The starting design was a helical minibinder of 93 residues, modelled with its first two helices lying across the strands and loops of the cold shock-like protein CspD.

Target sequence: MQIGTVKWFNNAKGYGFILSDECDEELFAHFSAIVMEGYKSLKAGQAVKFEIQQGPKGLHAINIQPTET

Starting binder: NNEEVVEGESLAERIMRLQRAAADEAMDKLMELAKEYPGYVSEKMLFEYMTELQRKFRRLEKADPEAVTSESLRRIVEEVIEEARREVEEMAQ

This is the structural model for those sequences.
């Protein structure tokens, strides 16, 4: 589980990018990978925790959720 | 054809605005490609090309933040879309 911040997220189209605190990478984030109750949305600057999945063209974020309870 | 500077906008804010706009264009074009070749463009494939796109955007930004313009980002989008189209067309043959 890694910690990072949302660089930006397009809630209308359901995608964006996350900056990892633990590595110098920007990770693609899709709303289908967000774990939260109700409407799934993220905002720029929001603190999140997530897991990294290696893809052929780069890293993805999965199991994305707001930090803290 | 460079985008106009928005009043009060920092260079970083301008870059993010331009990158978001270009990324939205790329996503739209990938979705169009998926409609042209039903069954050949998976959700995972879309994610991979968007990941590549952002890495190319970041490479440009790191090399020269002032070189990030609507035109330079659109050229990157066209490159990624052409790559995706070529791969999909190969799969469909």

Binder helix 1 covered target Trp8 and Tyr15, while helix 2 met target Phe17, Phe28, His30 and the loop around Lys57. Salt bridges bordered this aromatic surface. All structures and effects on binding here were computational predictions, not measurements. Each design was made by swapping binder residues in the template, the best design up to that point.

## Design 1: Gln19Asn, Met50Tyr, Lys62Arg

Gln19 had hydrogen-bonded to target Lys7, Met50 had rested on target Tyr15 and Phe28, and Lys62 had paired with target Asp24. The predicted effect of the three swaps was a large reduction in binding. The binder could no longer be placed reliably. A rigid tyrosine may have crowded the target's rings, though no swap was isolated.

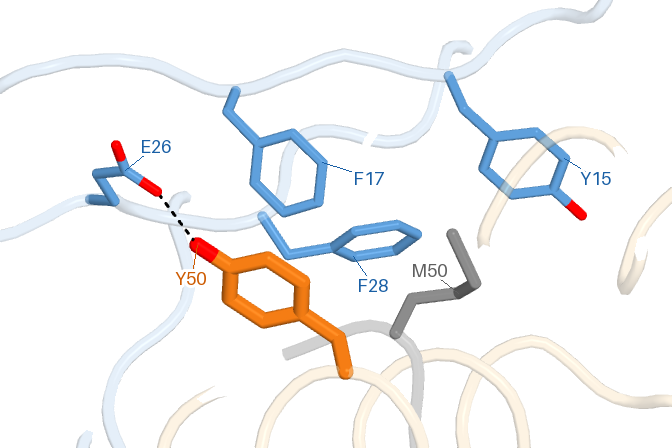
Met50Tyr, with the old side chain gray, the new one orange, and target Tyr15, Phe17, Glu26 and Phe28 blue. In every panel, a dashed line is a polar contact in that particular model; a bond that most other predictions lack is treated as absent in the text.

## Design 2: Met27Tyr, Thr51Ser

Met27 in helix 1 had touched target Tyr15, and Thr51 in helix 2 target Gly58. The variant showed better predicted binding and became the template. Both new residues kept those contacts and added hydrogen bonds to the target backbone, Tyr27 at Lys13 and Ser51 at Leu59. Their hydroxyls plausibly anchored one helix each.

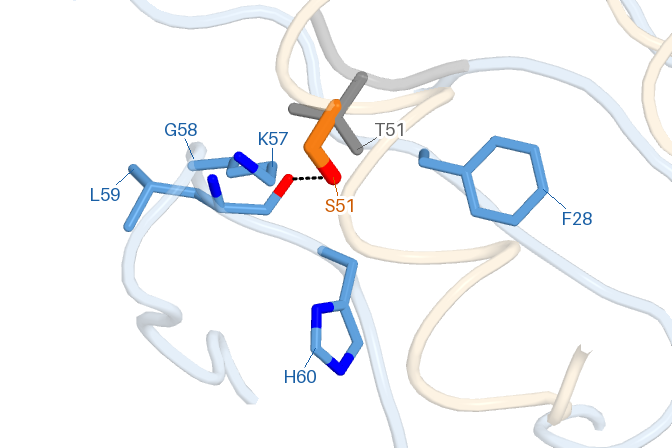
Thr51Ser beside target Phe28, Lys57, Gly58, Leu59 and His60.

## Design 3: Glu43Asp, Glu48Ala, Arg58Lys

Along helix 2, Glu43 had hydrogen-bonded to target Ser32, Glu48 had lain against target Gly55 to Lys57, and Arg58 had bridged target Asp24 and Glu26. This binder was predicted to outbind the template and replaced it. Asp43 made no lasting contact, Ala48 still met target Pro56 and Lys57, and Lys58 kept only target Glu26. Perhaps alanine fitted the loop more easily, but the contacts did not clearly explain the gain.

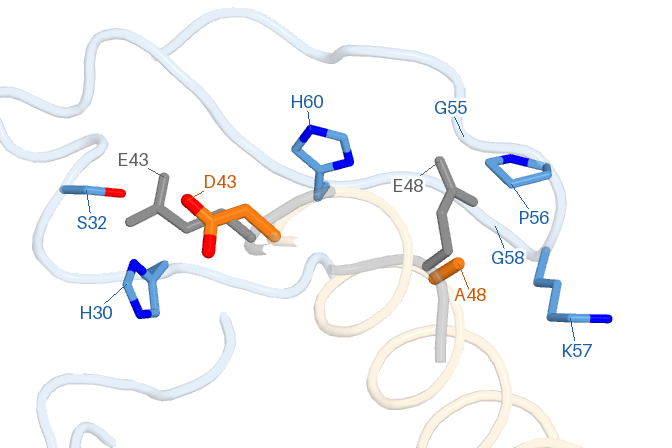
Glu48Ala and Glu43Asp with target His30, Ser32, Gly55 to Gly58, and His60.

## Design 4: Asp28Trp

Asp28 in helix 1 had formed a salt bridge with target Lys13. The swap severely hurt modelled binding. Tryptophan found no stable partner, so a useful charge pair had probably been traded for an exposed hydrophobic ring.

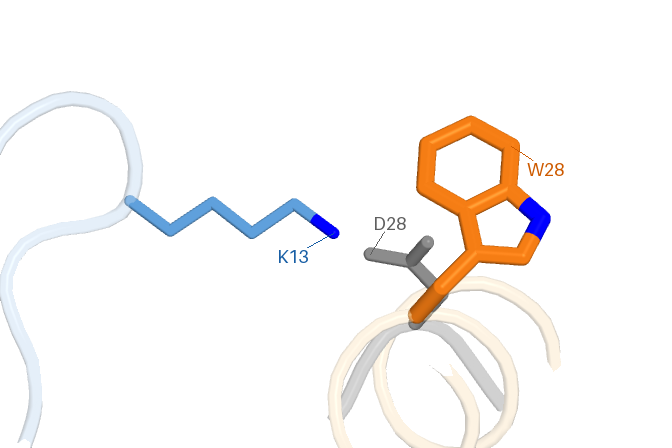
Asp28Trp near target Lys13.

## Design 5: Arg20Tyr, Leu46Tyr, Met50Tyr

Arg20 had leaned on target Trp8 and hydrogen-bonded to the target's Phe9 backbone. Leu46 had grazed target His30, and Met50 had met target Tyr15 and Phe28. The computed effect was a steep drop in binding, with no dependable docking position. Three bulky rings may have been more than this face could accommodate.

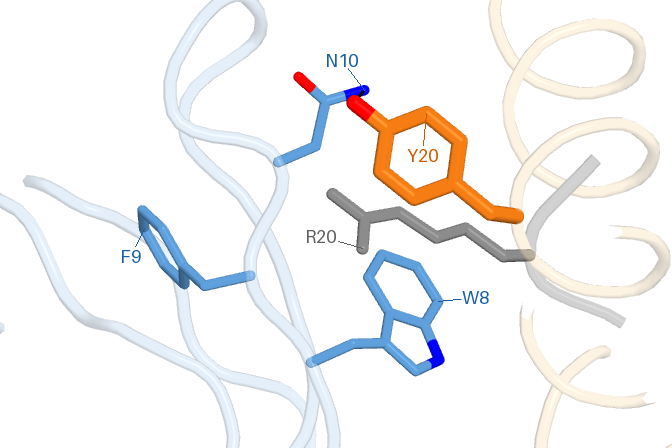
Arg20Tyr beside target Trp8, Phe9 and Asn10.

## Design 6: Tyr27Glu

Tyr27 had nestled against target Lys13 and Tyr15. The variant showed far poorer predicted binding, and its placement became uncertain. Although glutamate could in principle pair with lysine, this site seemed to need the packing surface that tyrosine or methionine supplied.

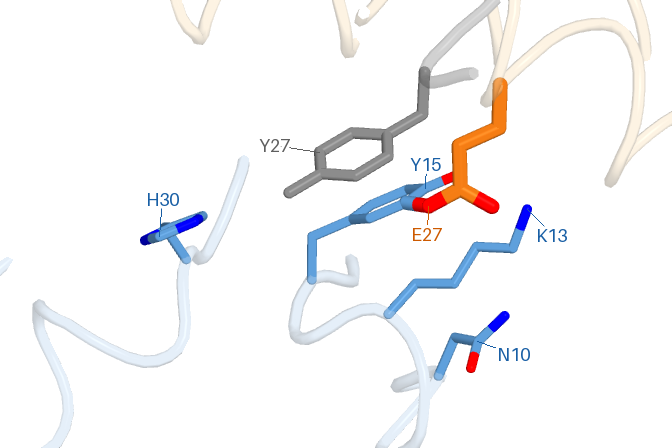
Tyr27Glu with target Asn10, Lys13, Tyr15 and His30.

## Design 7: Ala23Gln

Ala23 in helix 1 had touched target Trp8, its backbone hydrogen-bonding to target Tyr15. This binder was predicted to fall far short of the template. Glutamine kept both contacts and reached target Phe17, but binder Arg20 lost its bond to target Phe9. The longer side chain may have wedged the helix away.

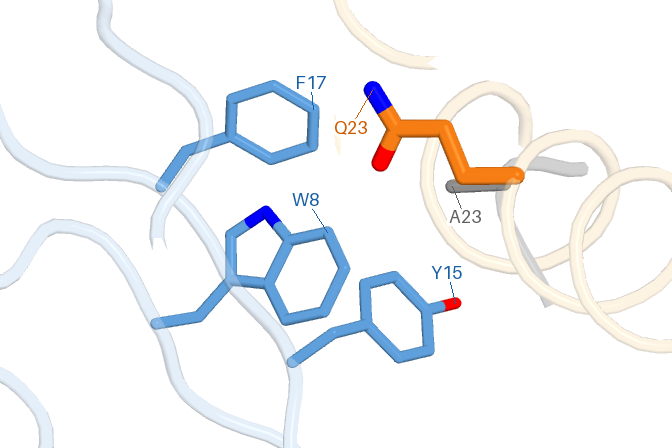
Ala23Gln among target Trp8, Tyr15 and Phe17.

## Design 8: Phe47Met

Phe47 in helix 2 had sat against target Phe28, His30 and His60. The swap hurt computed binding. Methionine lost target His30, suggesting that a broad ring spanned this cluster better than a flexible chain.

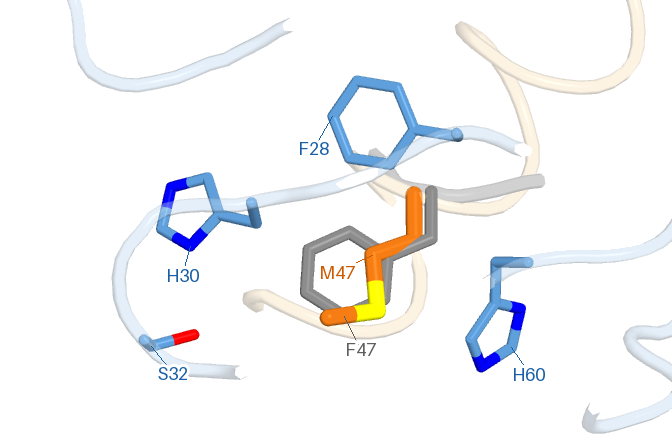
Phe47Met with target Phe28, His30, Ser32 and His60.

## Design 9: Gln54Ala

Gln54 in helix 2 had touched target Phe17 and hydrogen-bonded to target Glu26. The predicted effect on binding was an improvement, and the swap was kept. Alanine retained only the ring contact, and binder Glu61 now lay near the like-charged target Glu26. A small nonpolar group against the ring apparently outweighed both drawbacks.

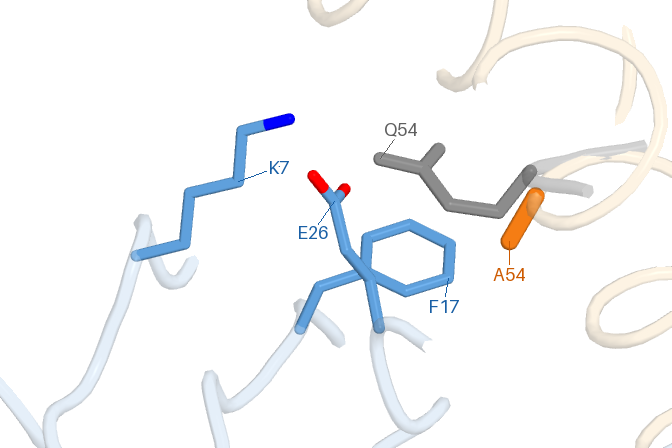
Gln54Ala near target Lys7, Phe17 and Glu26.

## Design 10: Gln19Arg, Met45Ile, Ser51Thr

Gln19 had hydrogen-bonded to target Lys7 and Ser51 to the target's Leu59 backbone, while Met45 had no regular partner. The variant showed poorer modelled binding. Arg19 paired with target Glu26, which binder Lys58 gave up for target Asp24, and brought positive charge close to target Lys7. Thr51 lost the backbone bond, and Ile45 stayed unengaged. Either the charge changes or the lost bond could have contributed.

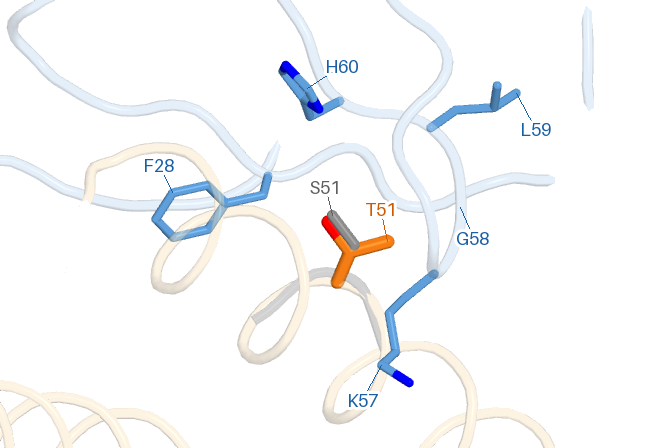
Ser51Thr beside target Phe28, Lys57, Gly58, Leu59 and His60.

## Design 11: Met16Leu

Met16 in helix 1 had contacted target Lys7 and Trp8. This binder roughly matched the template in predicted binding and was not adopted. Leucine reached only target Lys7, so the tryptophan contact from this position probably mattered little.

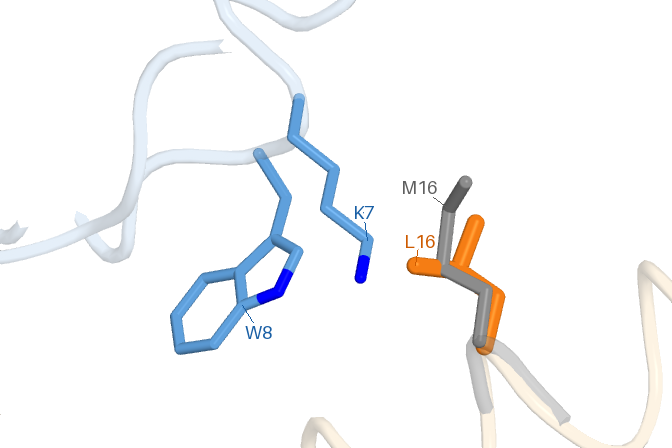
Met16Leu near target Lys7 and Trp8.

## Design 12: Ser51Thr

Ser51, which had touched target Gly58 and bonded to the target's Leu59 backbone, was now swapped alone. The change greatly hurt predicted binding. Threonine kept the packing but lost the hydrogen bond, perhaps because its extra methyl group turned the hydroxyl away. This suggested that serine had contributed to the gain in design 2.

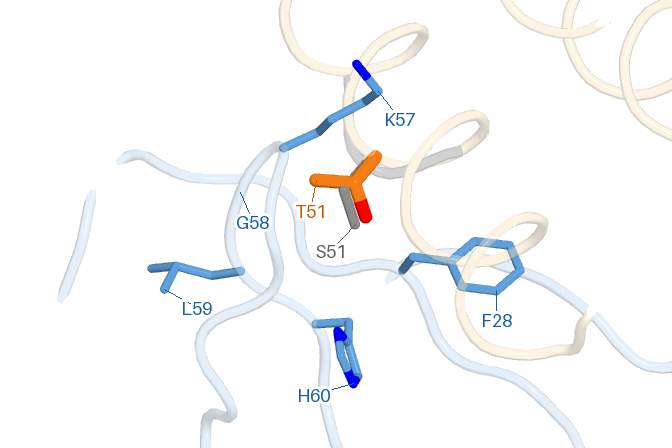
Ser51Thr with target Phe28 and Lys57 to His60.

## Design 13: Ala23Met, Phe47Tyr

Ala23 had faced target Trp8, and Phe47 target Phe28, His30 and His60. The computed effect was a large reduction in binding. Yet Met23 added packing against target Tyr15 and Phe17, and Tyr47 a hydrogen bond to target Ser32. These contacts did not explain the loss, although crowding at position 23 would agree with design 7.

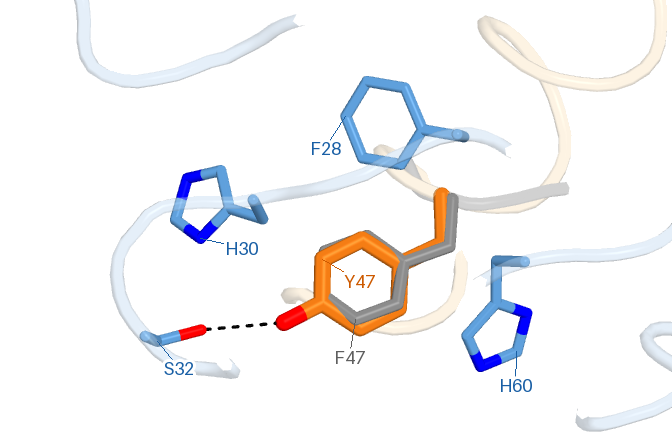
Phe47Tyr among target Phe28, His30, Ser32 and His60.

## Design 14: Arg20Ile, Lys44Asp, Glu87Gln

Arg20 had rested on target Trp8 and Lys44 on target Pro56, while Glu87 in helix 3 had brushed target Lys57. The variant showed much poorer predicted binding. Ile20 kept its contact, but the other two disengaged, and binder Asp24 lost a hydrogen bond to target Asn10. Arginine's flat, charged tip may have suited tryptophan better, though the swaps could not be separated.

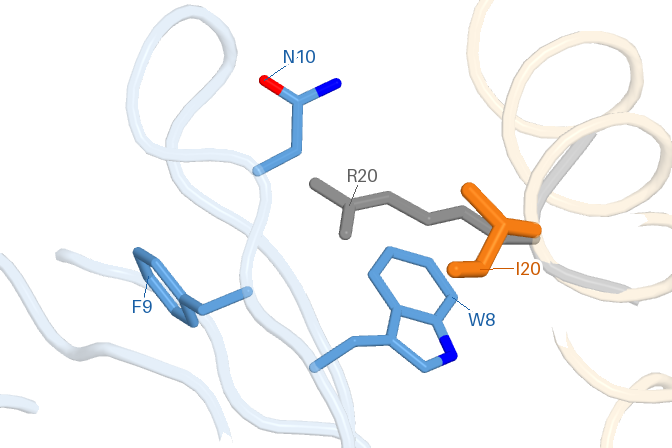
Arg20Ile beside target Trp8, Phe9 and Asn10.

## Design 15: Glu52Leu, Arg55His, Ser70Ala

Glu52 had lain along target Lys57, and Arg55 had bonded to that residue's backbone while touching target Glu25. Ser70 in helix 3 had no persistent target contact. This binder was predicted to outbind the template, and all three swaps were carried forward. His55 hydrogen-bonded to target Glu25, Leu52 stayed against target Lys57, and Ala70 remained unengaged. The new bond may have helped, as may leucine's match to the hydrocarbon stem of lysine.

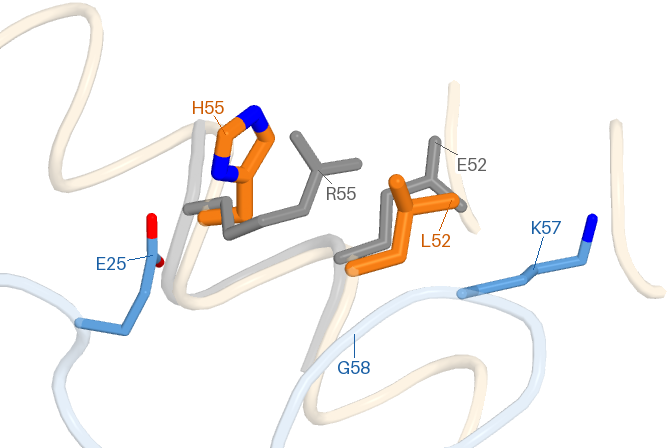
Arg55His and Glu52Leu with target Glu25, Lys57 and Gly58.

## Design 16: Leu46Met, Tyr49Leu, Lys62Pro

Leu46 had skimmed target His30, Tyr49 had touched target Lys57, and Lys62 had paired with target Asp24. Together the swaps badly hurt modelled binding. All three contacts faded, as did the bridge from binder Lys58 to target Glu26. Proline, which lacks a backbone amide hydrogen, may also have distorted helix 2.

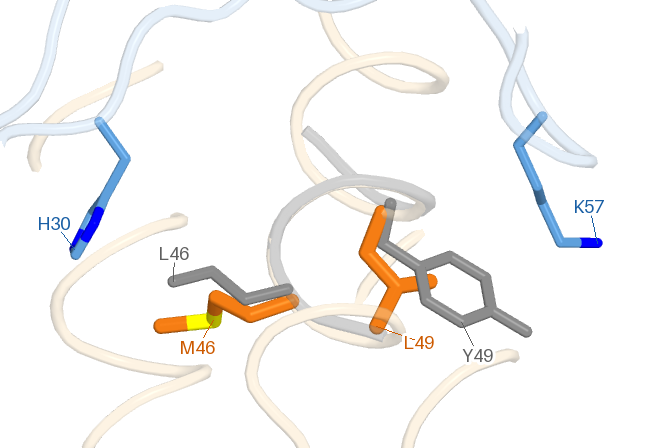
Tyr49Leu and Leu46Met near target His30 and Lys57.

## Design 17: Tyr27Phe, Ala48Asp, Leu52Glu

Tyr27 had touched target Lys13 and Tyr15, hydrogen-bonding to the lysine's backbone. Ala48 had met target Pro56 and Lys57, and Leu52 target Lys57. The predicted effect was a large reduction in binding. Their packing persisted, but Phe27 lacked the hydroxyl for the backbone bond. That loss, or the cost of pressing two acids against the loop, may have been responsible.

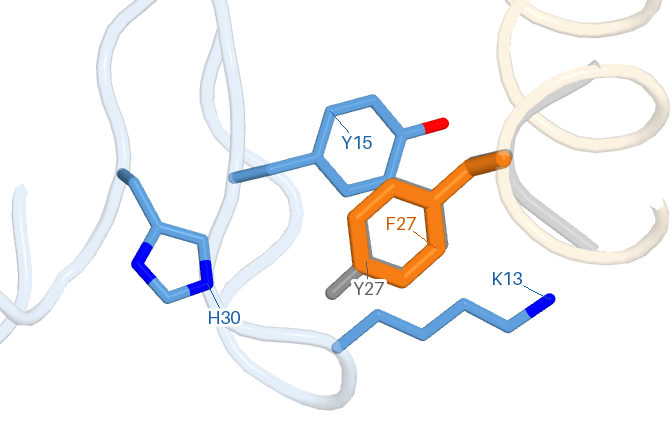
Tyr27Phe with target Lys13, Tyr15 and His30.

## What the predictions favored

Design 15 was the best overall, with a confidently modelled interface and far better predicted binding than the start. It carried Met27Tyr, Glu43Asp, Glu48Ala, Thr51Ser, Glu52Leu, Gln54Ala, Arg55His, Arg58Lys and Ser70Ala.

Final binder: NNEEVVEGESLAERIMRLQRAAADEAYDKLMELAKEYPGYVSDKMLFAYMSLLAHKFKRLEKADPEAVTAESLRRIVEEVIEEARREVEEMAQ

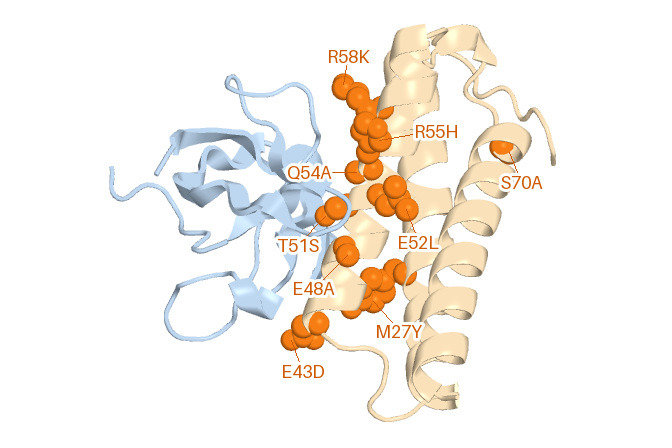
The final complex, with the target pale blue, the binder pale orange, and side chains that differ from the start as orange spheres.

The predictions favored aromatic side chains at binder position 27, against target Lys13 and Tyr15, and at 47, against target Phe28, His30 and His60. They favored small ones nearby: alanine at 23 and 54, facing target Trp8 and Phe17, and serine at 51, bonding to the target's Leu59 backbone. Aspartate at 28 suited target Lys13. Single swaps supported each of these choices.

Less certainly, grouped swaps favored keeping binder Arg20 and Met50 on the target's rings, and binder Ala48, Tyr49 and Leu52 around target Lys57. Binder His55, Lys58 and Lys62 complemented the acidic target loop from Asp24 to Glu26.

The predictions disfavored bulk at binder position 23, threonine at 51, an acid at 27 and tryptophan at 28, as well as combinations containing tyrosine at 50 or proline at 62. Close fit and well-placed hydrogen bonds to the target backbone appeared to matter more than simply adding contacts.